# A minibinder against a Staphylococcus massiliensis UPF0302 domain-containing protein

Target sequence: MSTTSITWDKQNFIEYLLFHYEFKSRISVWILNYIKADLETLERMHFVDTIVPSHQTLELSVNHAYHIGVKLTRDGETYYKNNMIFKLIATTHEPFDLKIHFEKGKRNDRYDTLLFNQLLASPSYEAYLQDLYDIHLSQPDQEHLIHELKASIDLSLQLKQEDRFKQYSHILNSIQFRNFK

Starting binder, 70 residues: MDLRALKRIFEAVLNNMEVRSGRYSKAEILEGLDAFEFIVDFKAKAEGSHDREVEELRDLLREYRERVRR

The predicted pose of the binder on its target:
């Protein structure tokens, strides 16, 4: 799994969002197009399902979602003003998480696949492991991902990539643990 | 980010607003434009970019802002 692959996956998912959804706050269209177009911002952004309390988090909501239109949590403070949020995302360089609020009861399979692939690609994966328990994967999809993960573990051993081996093994164990719950 | 990317962002958002015309208030449109103009100026200054592309984009933003205000 390469950083380039996950970067392209995130960009494609933003394109999918912009094509298939309307957003409660129109500033979301500006922000998403900015993230899609700016590689530096795209790479430091991480999609989440479960908000990590200590992380800078941008929340966007599609139409008919329960949540408000746009919200940024940064350094313990909450921002609701659209133009300030856009400026902060575009002019700072800190990593941030992006939560998309979909309509209640309408989980998005593409989002779930992306969340899983981010766990595989990110050295910071441990902060995001809660997402693994919440995502929906069909049994065939999960079996496929486990197979690919085992192959990645074997490769990491051959290449003596200790950090990758530990990461992939931790994710595999977490998948297998969630299956017994 | 290069200035061609900034121009593509502007064009993509305008196209989205055109497709959904009548769904944006003037205030919402101007709010987004204000933020984007600040970002363009910020990026141009940080990059040391001062060329015709920056001025062309500024002119496009100014022209669009004037149309919105009418």
């Amino acid at each position: 799994m390469s950083t380039t692959s996950i970067t392209w996956d995130k960009q494609n998912f933003i394109e999918y969002l912009l094509f298939h959804y309307e957003f409660k706050s129109r500033i979301s269209v500006w922000i998403l197009n900015y993230i899609k177009a700016d590689l530096e911002t795209l790479e430091r952004m991480h999609f989440v399902d479960t908000i990590v309390p200590s992380h800078q988090t941008l929340e966007l909501s599609v139409n008919h979602a329960y949540h408000i239109g746009v919200k940024l949590t940064r350094d313990g403070e909450t921002y609701y003003k659209n133009n300030m949020i856009f400026k902060l995302i575009a002019t700072t360089h800190e990593p941030f998480d992006l939560k998309i609020h979909f309509e209640k009861g309408k989980r998005n399979d593409r989002y779930d696949t992306l969340l899983f692939n981010q766990l595989l690609a990110s050295p910071s994966y441990e902060a995001y492991l809660q997402d693994l328990y919440d995502i929906h994967l069909s049994q065939p999809d999960q079996e496929h991902l486990i197979h690919e993960l085992k192959a990645s573990i074997d490769l990491s051993l051959q290449l003596k990539q200790e950090d990758r081996f530990k990461q992939y093994s931790h994710i595999l164990n977490s998948i297998q643990f969630r299956n017994f719950k | 980010m290069d200035l061609r990317a900034l121009k593509r962002i502007f064009e993509a958002v305008l196209n989205n607003m055109e497709v959904r015309s009548g769904r944006y208030s003037k205030a919402e449109i101007l709010e987004g434009l204000d933020a984007f103009e600040f970002i363009v100026d910020f990026k141009a200054k940080a990059e040391g970019s001062h060329d015709r592309e920056v001025e062309e984009l500024r002119d496009l933003l100014r022209e669009y802002r004037e149309r919105v205000r009418r």

The site on this UPF0302 protein has three parts: a helical face bearing Arg26, Val29, Trp30, Asn33, Tyr34 and Ala37, a loop around Glu22, and another helical stretch from Asn82 to Thr91. The starting binder lays helix 1 along the Trp30 face and reaches Glu22 with its connecting loop. Its helix 2 spans target Trp30 and the stretch beginning at Asn82.

All structures and binding effects described here are computed predictions, not experimental findings. Each design applies one or more swaps to the current lead, the best binder so far, and is compared with it.

## Polar contacts on helix 2 and the connecting loop

Swapping binder glutamate 31 to alanine makes the starting design bind far worse in the prediction. Glu31 hydrogen-bonds to target Asn82 and rests against both Asn82 and Asn83, whereas alanine only grazes target Ile27 and Trp30. The pose shifts, and binder Met1 leaves target Tyr34 and Asp38. Alanine has no side-chain hydrogen-bond acceptor, so the loss suggests that this polar link helps hold the binder in register.

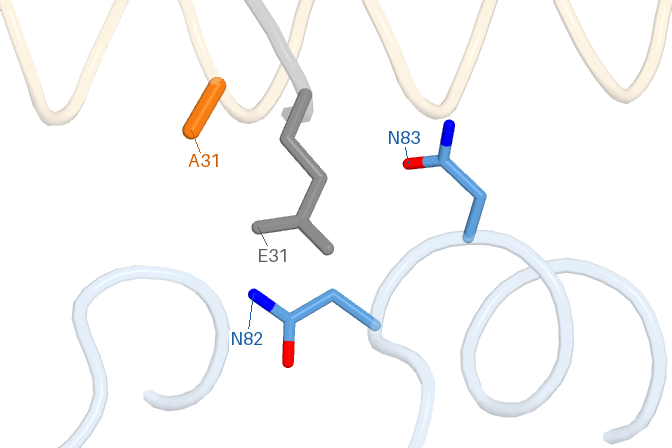
Glutamate 31 to alanine, with the old side chain in gray, the new one in orange, and target Asn82 and Asn83 in blue. Dashes in these pictures mark polar contacts in a single prediction; the description keeps to bonds found in a majority of the models.

The bottom line on alanine 12 to proline with arginine 20 to histidine is much poorer predicted binding. Binder Arg20 forms a salt bridge with target Glu22, while the shorter, mostly neutral histidine finds no lasting partner. Binder position 12 loses its faint touch on target Asn33, and proline, lacking a backbone NH, may also distort helix 1. Either swap could be responsible.

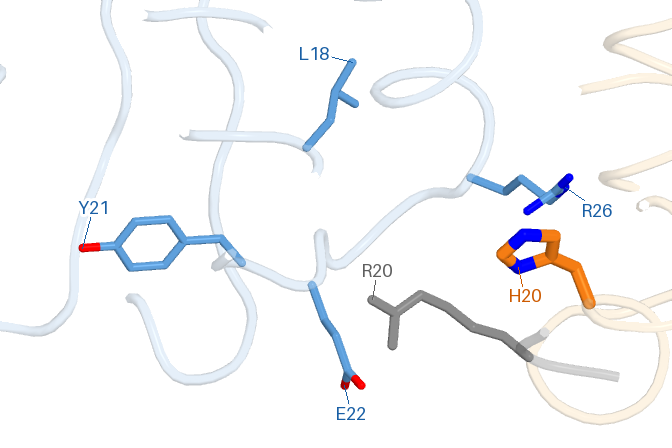
Arginine 20 to histidine, with target Leu18, Tyr21, Glu22 and Arg26.

Glycine 22 to valine, placed in the starting binder, shifts predicted binding favorably. The glycine has no settled contact, but valine lies against target Glu22 and hydrogen-bonds to it through the binder backbone. The gain comes even though binder Arg20 and Arg23 lose their salt bridges to that glutamate. A branched residue may restrict the loop to a shape that suits the site. This design becomes the current lead.

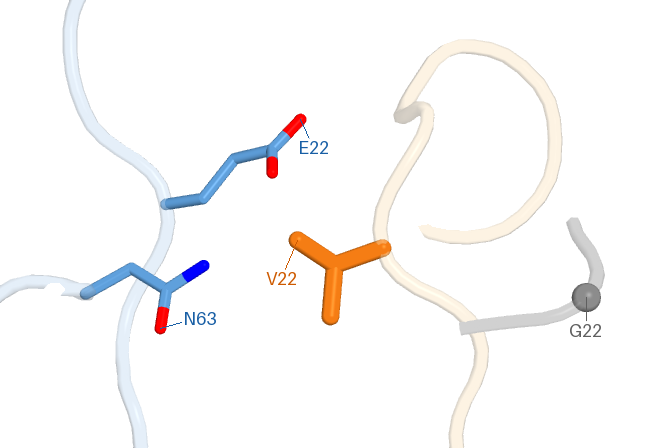
Glycine 22 to valine, with target Glu22 and Asn63 and the old binder laid onto the new pose.

## Along the binder's two helices

With binder asparagine 16 to tyrosine, predicted binding stays about where it is. Asn16 hydrogen-bonds to target Arg26 and touches Val29. Tyrosine keeps Val29, reaches target Leu18 and bonds instead to the backbone of target Tyr21. The exchange appears roughly even, and the current lead retains asparagine.

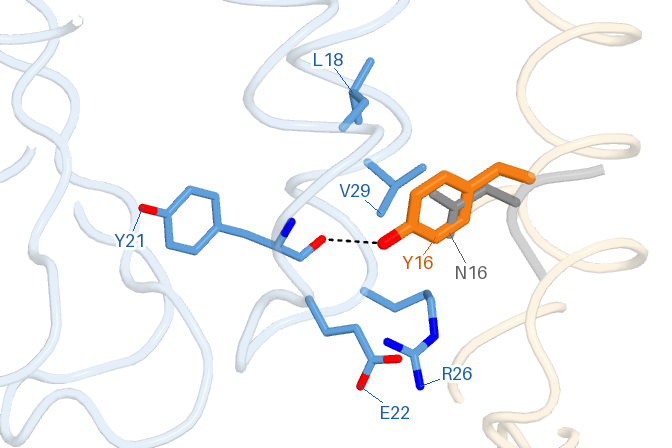
Asparagine 16 to tyrosine, with target Leu18, Tyr21, Glu22, Arg26 and Val29.

Methionine 17 to alanine and phenylalanine 38 to tryptophan together make the binder bind better, as modelled. Binder Phe38 leans on target Lys87, and the larger indole extends that coverage to Thr91. Binder Ala17 gives up most of methionine's contact with target Arg26, and binder Ala35 loses Lys87. Broader aromatic packing is a plausible benefit, but neither swap is tested alone. Both pass into the current lead alongside Val22.

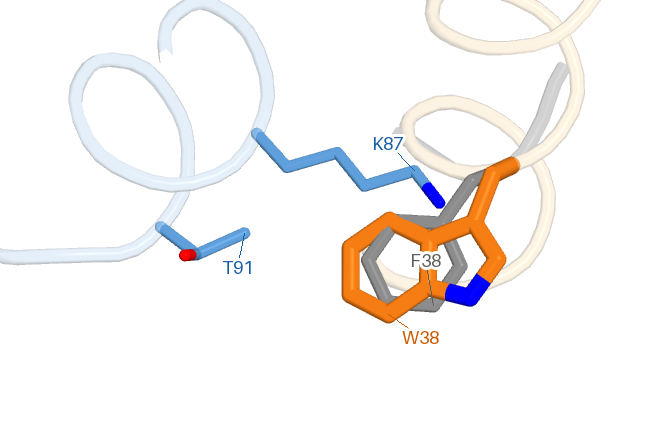
Phenylalanine 38 to tryptophan, with target Lys87 and Thr91.

For leucine 3 to tyrosine with glycine 32 to alanine, the result is far poorer computed binding. Binder position 3 has no stable contact in either form. Binder Gly32 skims target Ile27, Trp30 and Phe86, and the added methyl presses directly on Trp30. Meanwhile binder Ile9 loses Trp30, and binder Val13 and Asn16 lose target Val29. The methyl may act as a wedge in a close fit, although an effect of Tyr3 cannot be excluded.

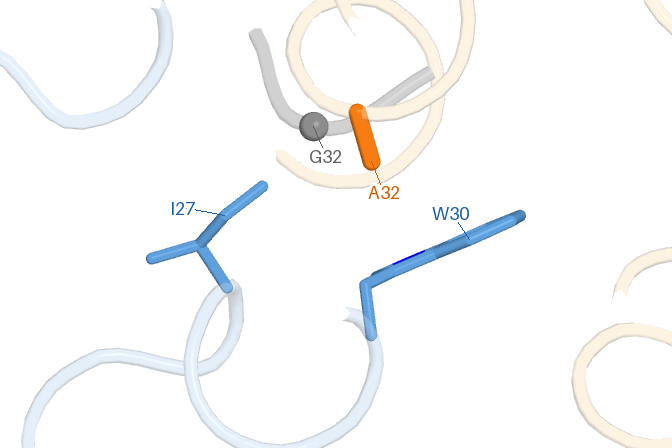
Glycine 32 to alanine, with target Ile27 and Trp30.

## The loop at target Glu22 and the face of helix 2

Valine 22 to isoleucine and glutamate 31 to arginine, introduced into the current lead, shift predicted binding sharply for the worse. Isoleucine still meets target Glu22, but binder Arg20 and Ser21 lose their hold on that residue. Binder Arg31 reverses the charge, drops the hydrogen bond to target Asn82 and gains no steady replacement. This echoes the alanine swap at 31, though the disturbed loop may share the blame.

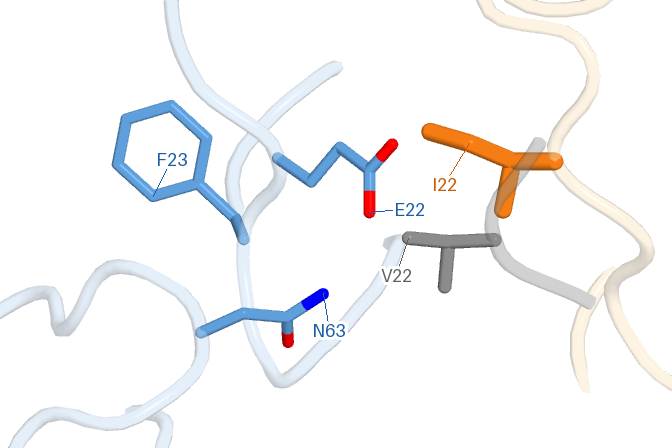
Valine 22 to isoleucine, with target Glu22, Phe23 and Asn63.

With serine 21 to glycine and phenylalanine 36 to leucine, expected binding goes down steeply. Binder Ser21 hydrogen-bonds to target Glu22 through both backbone and side chain, and glycine keeps neither bond. Binder Leu36 retains phenylalanine's partners, target Trp30 and Phe86, and adds Tyr34, yet binder Phe10 comes off Trp30. A looser loop or the loss of ring-to-ring packing could explain the decline. A restored salt bridge from binder Arg20 to Glu22 does not make up for it.

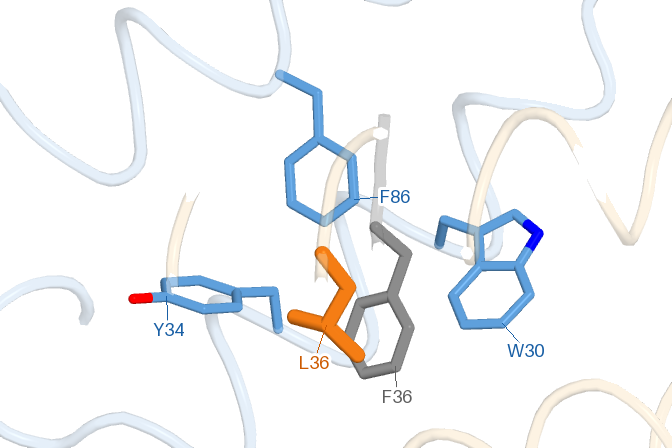
Phenylalanine 36 to leucine, with target Trp30, Tyr34 and Phe86.

## Helix 1 and its flanking loops

Isoleucine 9 to lysine with alanine 17 to valine is predicted to make the binder bind far worse. Binder Ile9 nestles among target Trp30, Asn33, Tyr34 and Ala37. Lysine keeps only Ala37 of these and forms a salt bridge with target Asp38. The pose moves, and binder position 17 goes from brushing target Arg26 to lying against Trp30 and Asn33. The charge pair seems a poor substitute for nonpolar packing, but the valine may also drive the movement.

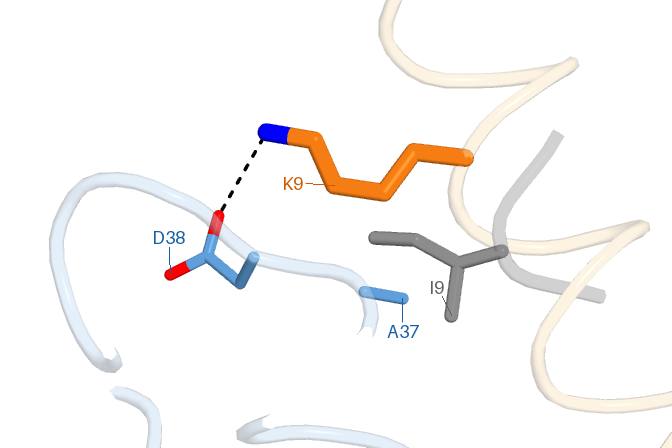
Isoleucine 9 to lysine, with target Ala37 and Asp38 and the old binder laid onto the new pose.

The verdict on binder valine 13 to serine is poorer predicted binding. Valine fits against target Val29, Trp30 and Asn33 while its backbone bonds to Arg26. Serine preserves that bond and the Trp30 contact and hydrogen-bonds to Asn33, but no longer covers Val29. Binder Asn16 also switches its hydrogen bond from Arg26 to Asn33. This lone swap suggests that filling the space with nonpolar atoms is worth more than the new polar links.

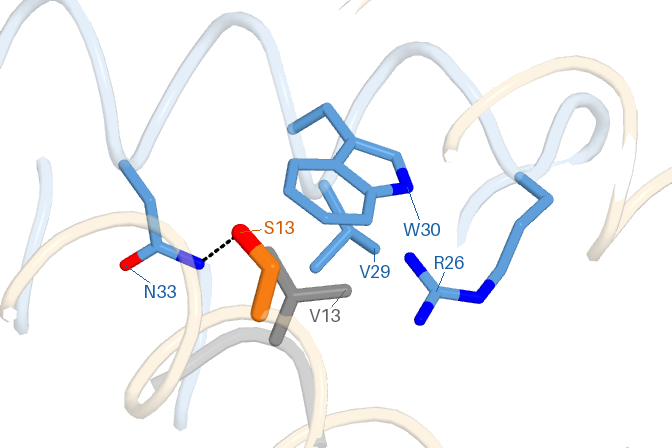
Valine 13 to serine, with target Arg26, Val29, Trp30 and Asn33.

Methionine 1 to lysine and valine 22 to tyrosine, placed in the current lead, shift modelled binding unfavorably. Binder Met1 lies on target Tyr34 and Asp38, and binder Val22 on target Glu22, but neither replacement holds a contact. Binder Ser21 loses its bonds to Glu22, and binder Asp2 comes near the like-charged target Asp38. Lost packing at either position, or that repulsion, could contribute.

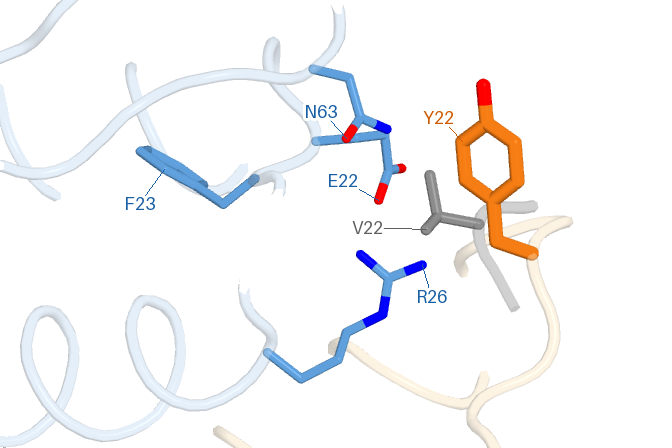
Valine 22 to tyrosine, with target Glu22, Phe23, Arg26 and Asn63.

On swapping valine 13 to isoleucine and valine 22 to arginine, predicted binding falls a long way. Binder Ile13 keeps target Trp30 and Asn33 but loses Val29 and the backbone bond to Arg26, so even one more carbon may be awkward here. Binder Arg22 abandons valine's contact with target Glu22, although its neighbor Arg23 regains a salt bridge there. The two effects cannot be separated.

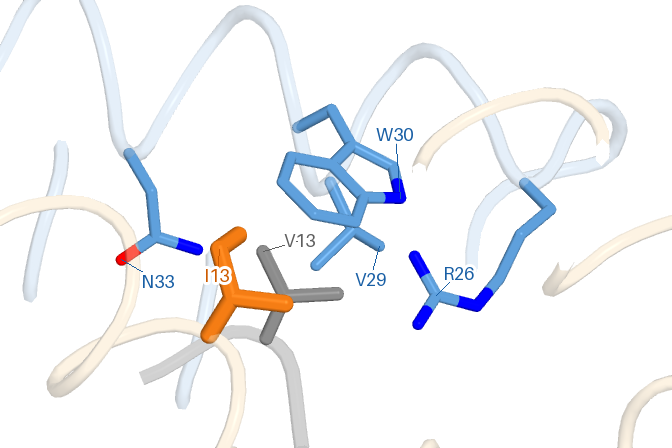
Valine 13 to isoleucine, with target Arg26, Val29, Trp30 and Asn33.

## Around the edges of the interface

Alanine 12 to leucine with glutamate 31 to glycine makes the binder bind far worse in the computation. In the current lead, Ala12 just reaches target Asn33 and Glu31 bonds to target Asn82. The new design cannot be placed reliably on the target, so there are no new contacts to interpret. Glycine removes the carboxylate and tends to weaken helices, but the bulkier leucine may matter too.

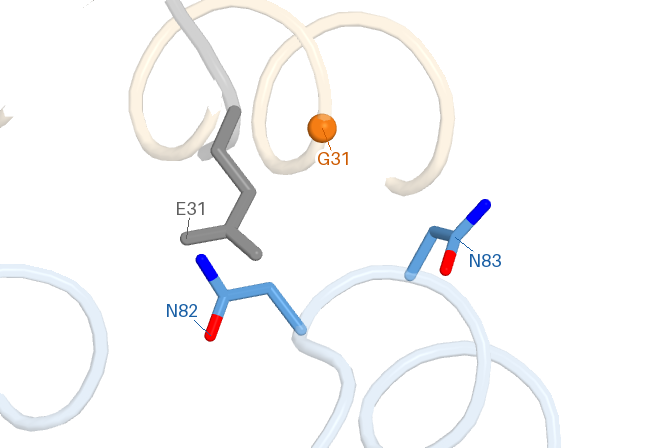
Glutamate 31 to glycine, with target Asn82 and Asn83.

The bottom line on binder phenylalanine 42 to arginine is that predicted binding is essentially unaffected. The ring rests on target Thr91, which arginine only brushes, and binder Ile39 loses target Lys87. These contacts appear dispensable, perhaps because binder Trp38 covers both target residues. The current lead keeps phenylalanine.

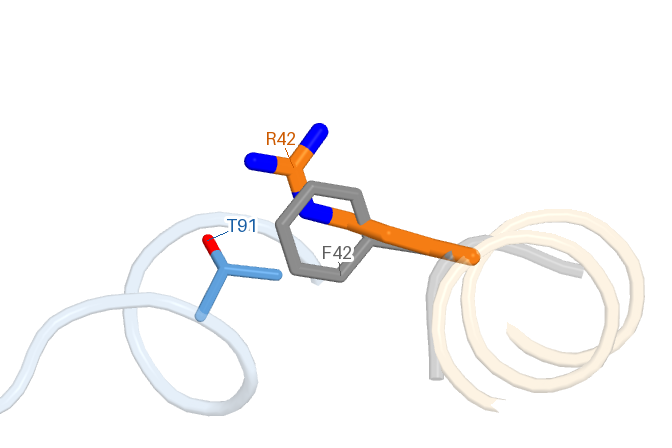
Phenylalanine 42 to arginine, with target Thr91.

Arginine 20 to alanine and glutamate 28 to proline, added to the current lead, give a large unfavorable shift in predicted binding. Binder Arg20 hydrogen-bonds to the backbone of target Leu18 and Phe19 and lies against Phe19 and Glu22, all of which alanine forfeits. Binder Glu28 bonds to the backbone of target Arg26, a residue that proline scarcely reaches. Binder Ile9, Val13 and Ser21 lose contacts too. Missing polar anchors and a strained helix 2 are both plausible causes.

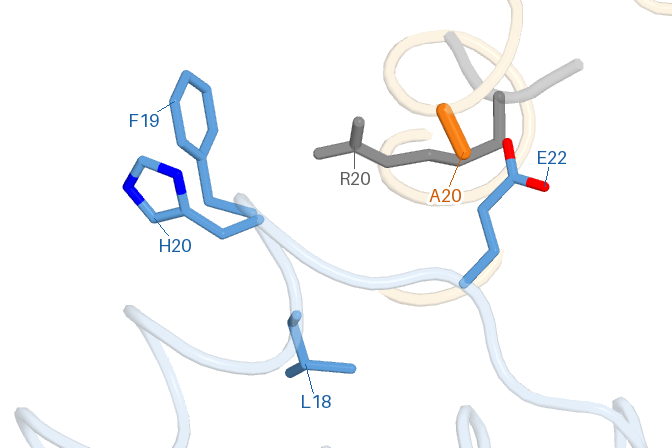
Arginine 20 to alanine, with target Leu18, Phe19, His20 and Glu22.

## The whole interface

The best design carries glycine 22 to valine, methionine 17 to alanine and phenylalanine 38 to tryptophan. It is predicted to bind far better than the start, with a confidently modelled interface.

Final binder: MDLRALKRIFEAVLNNAEVRSVRYSKAEILEGLDAFEWIVDFKAKAEGSHDREVEELRDLLREYRERVRR

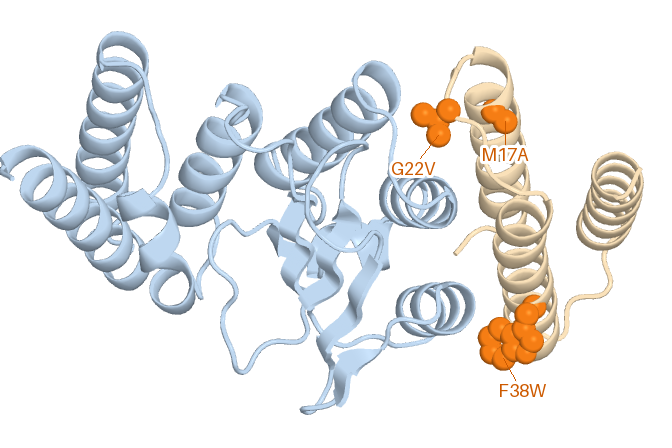
The final complex, with the target in pale blue, the binder in pale orange and the side chains that differ from the start as orange spheres.

The predictions favor a close nonpolar fit around target Trp30, supplied by binder Ile9, Phe10, Val13, Leu33 and Phe36. Valine outperforms serine at 13, and paired swaps suggest keeping isoleucine at 9, glycine at 32 and an aromatic ring at 36. Binder Ala35, Trp38 and Ile39 continue the packing from target Asn83 to Thr91, with Trp38 supported only in combination with Ala17.

Around this core, the predictions favor binder Glu31 facing target Asn82, and a loop that meets target Glu22 with a long Arg20, a hydrogen-bonding Ser21 and a compact Val22. The binder tolerates tyrosine at 16 and arginine at 42 without gaining from either.

The modelled results argue against removing the carboxylate at binder position 31, or trading nonpolar packing for a new hydrogen bond or salt bridge. More tentatively, since the evidence comes from paired swaps, they also argue against prolines in the binder's helices and side chains larger than valine at 13 or 22.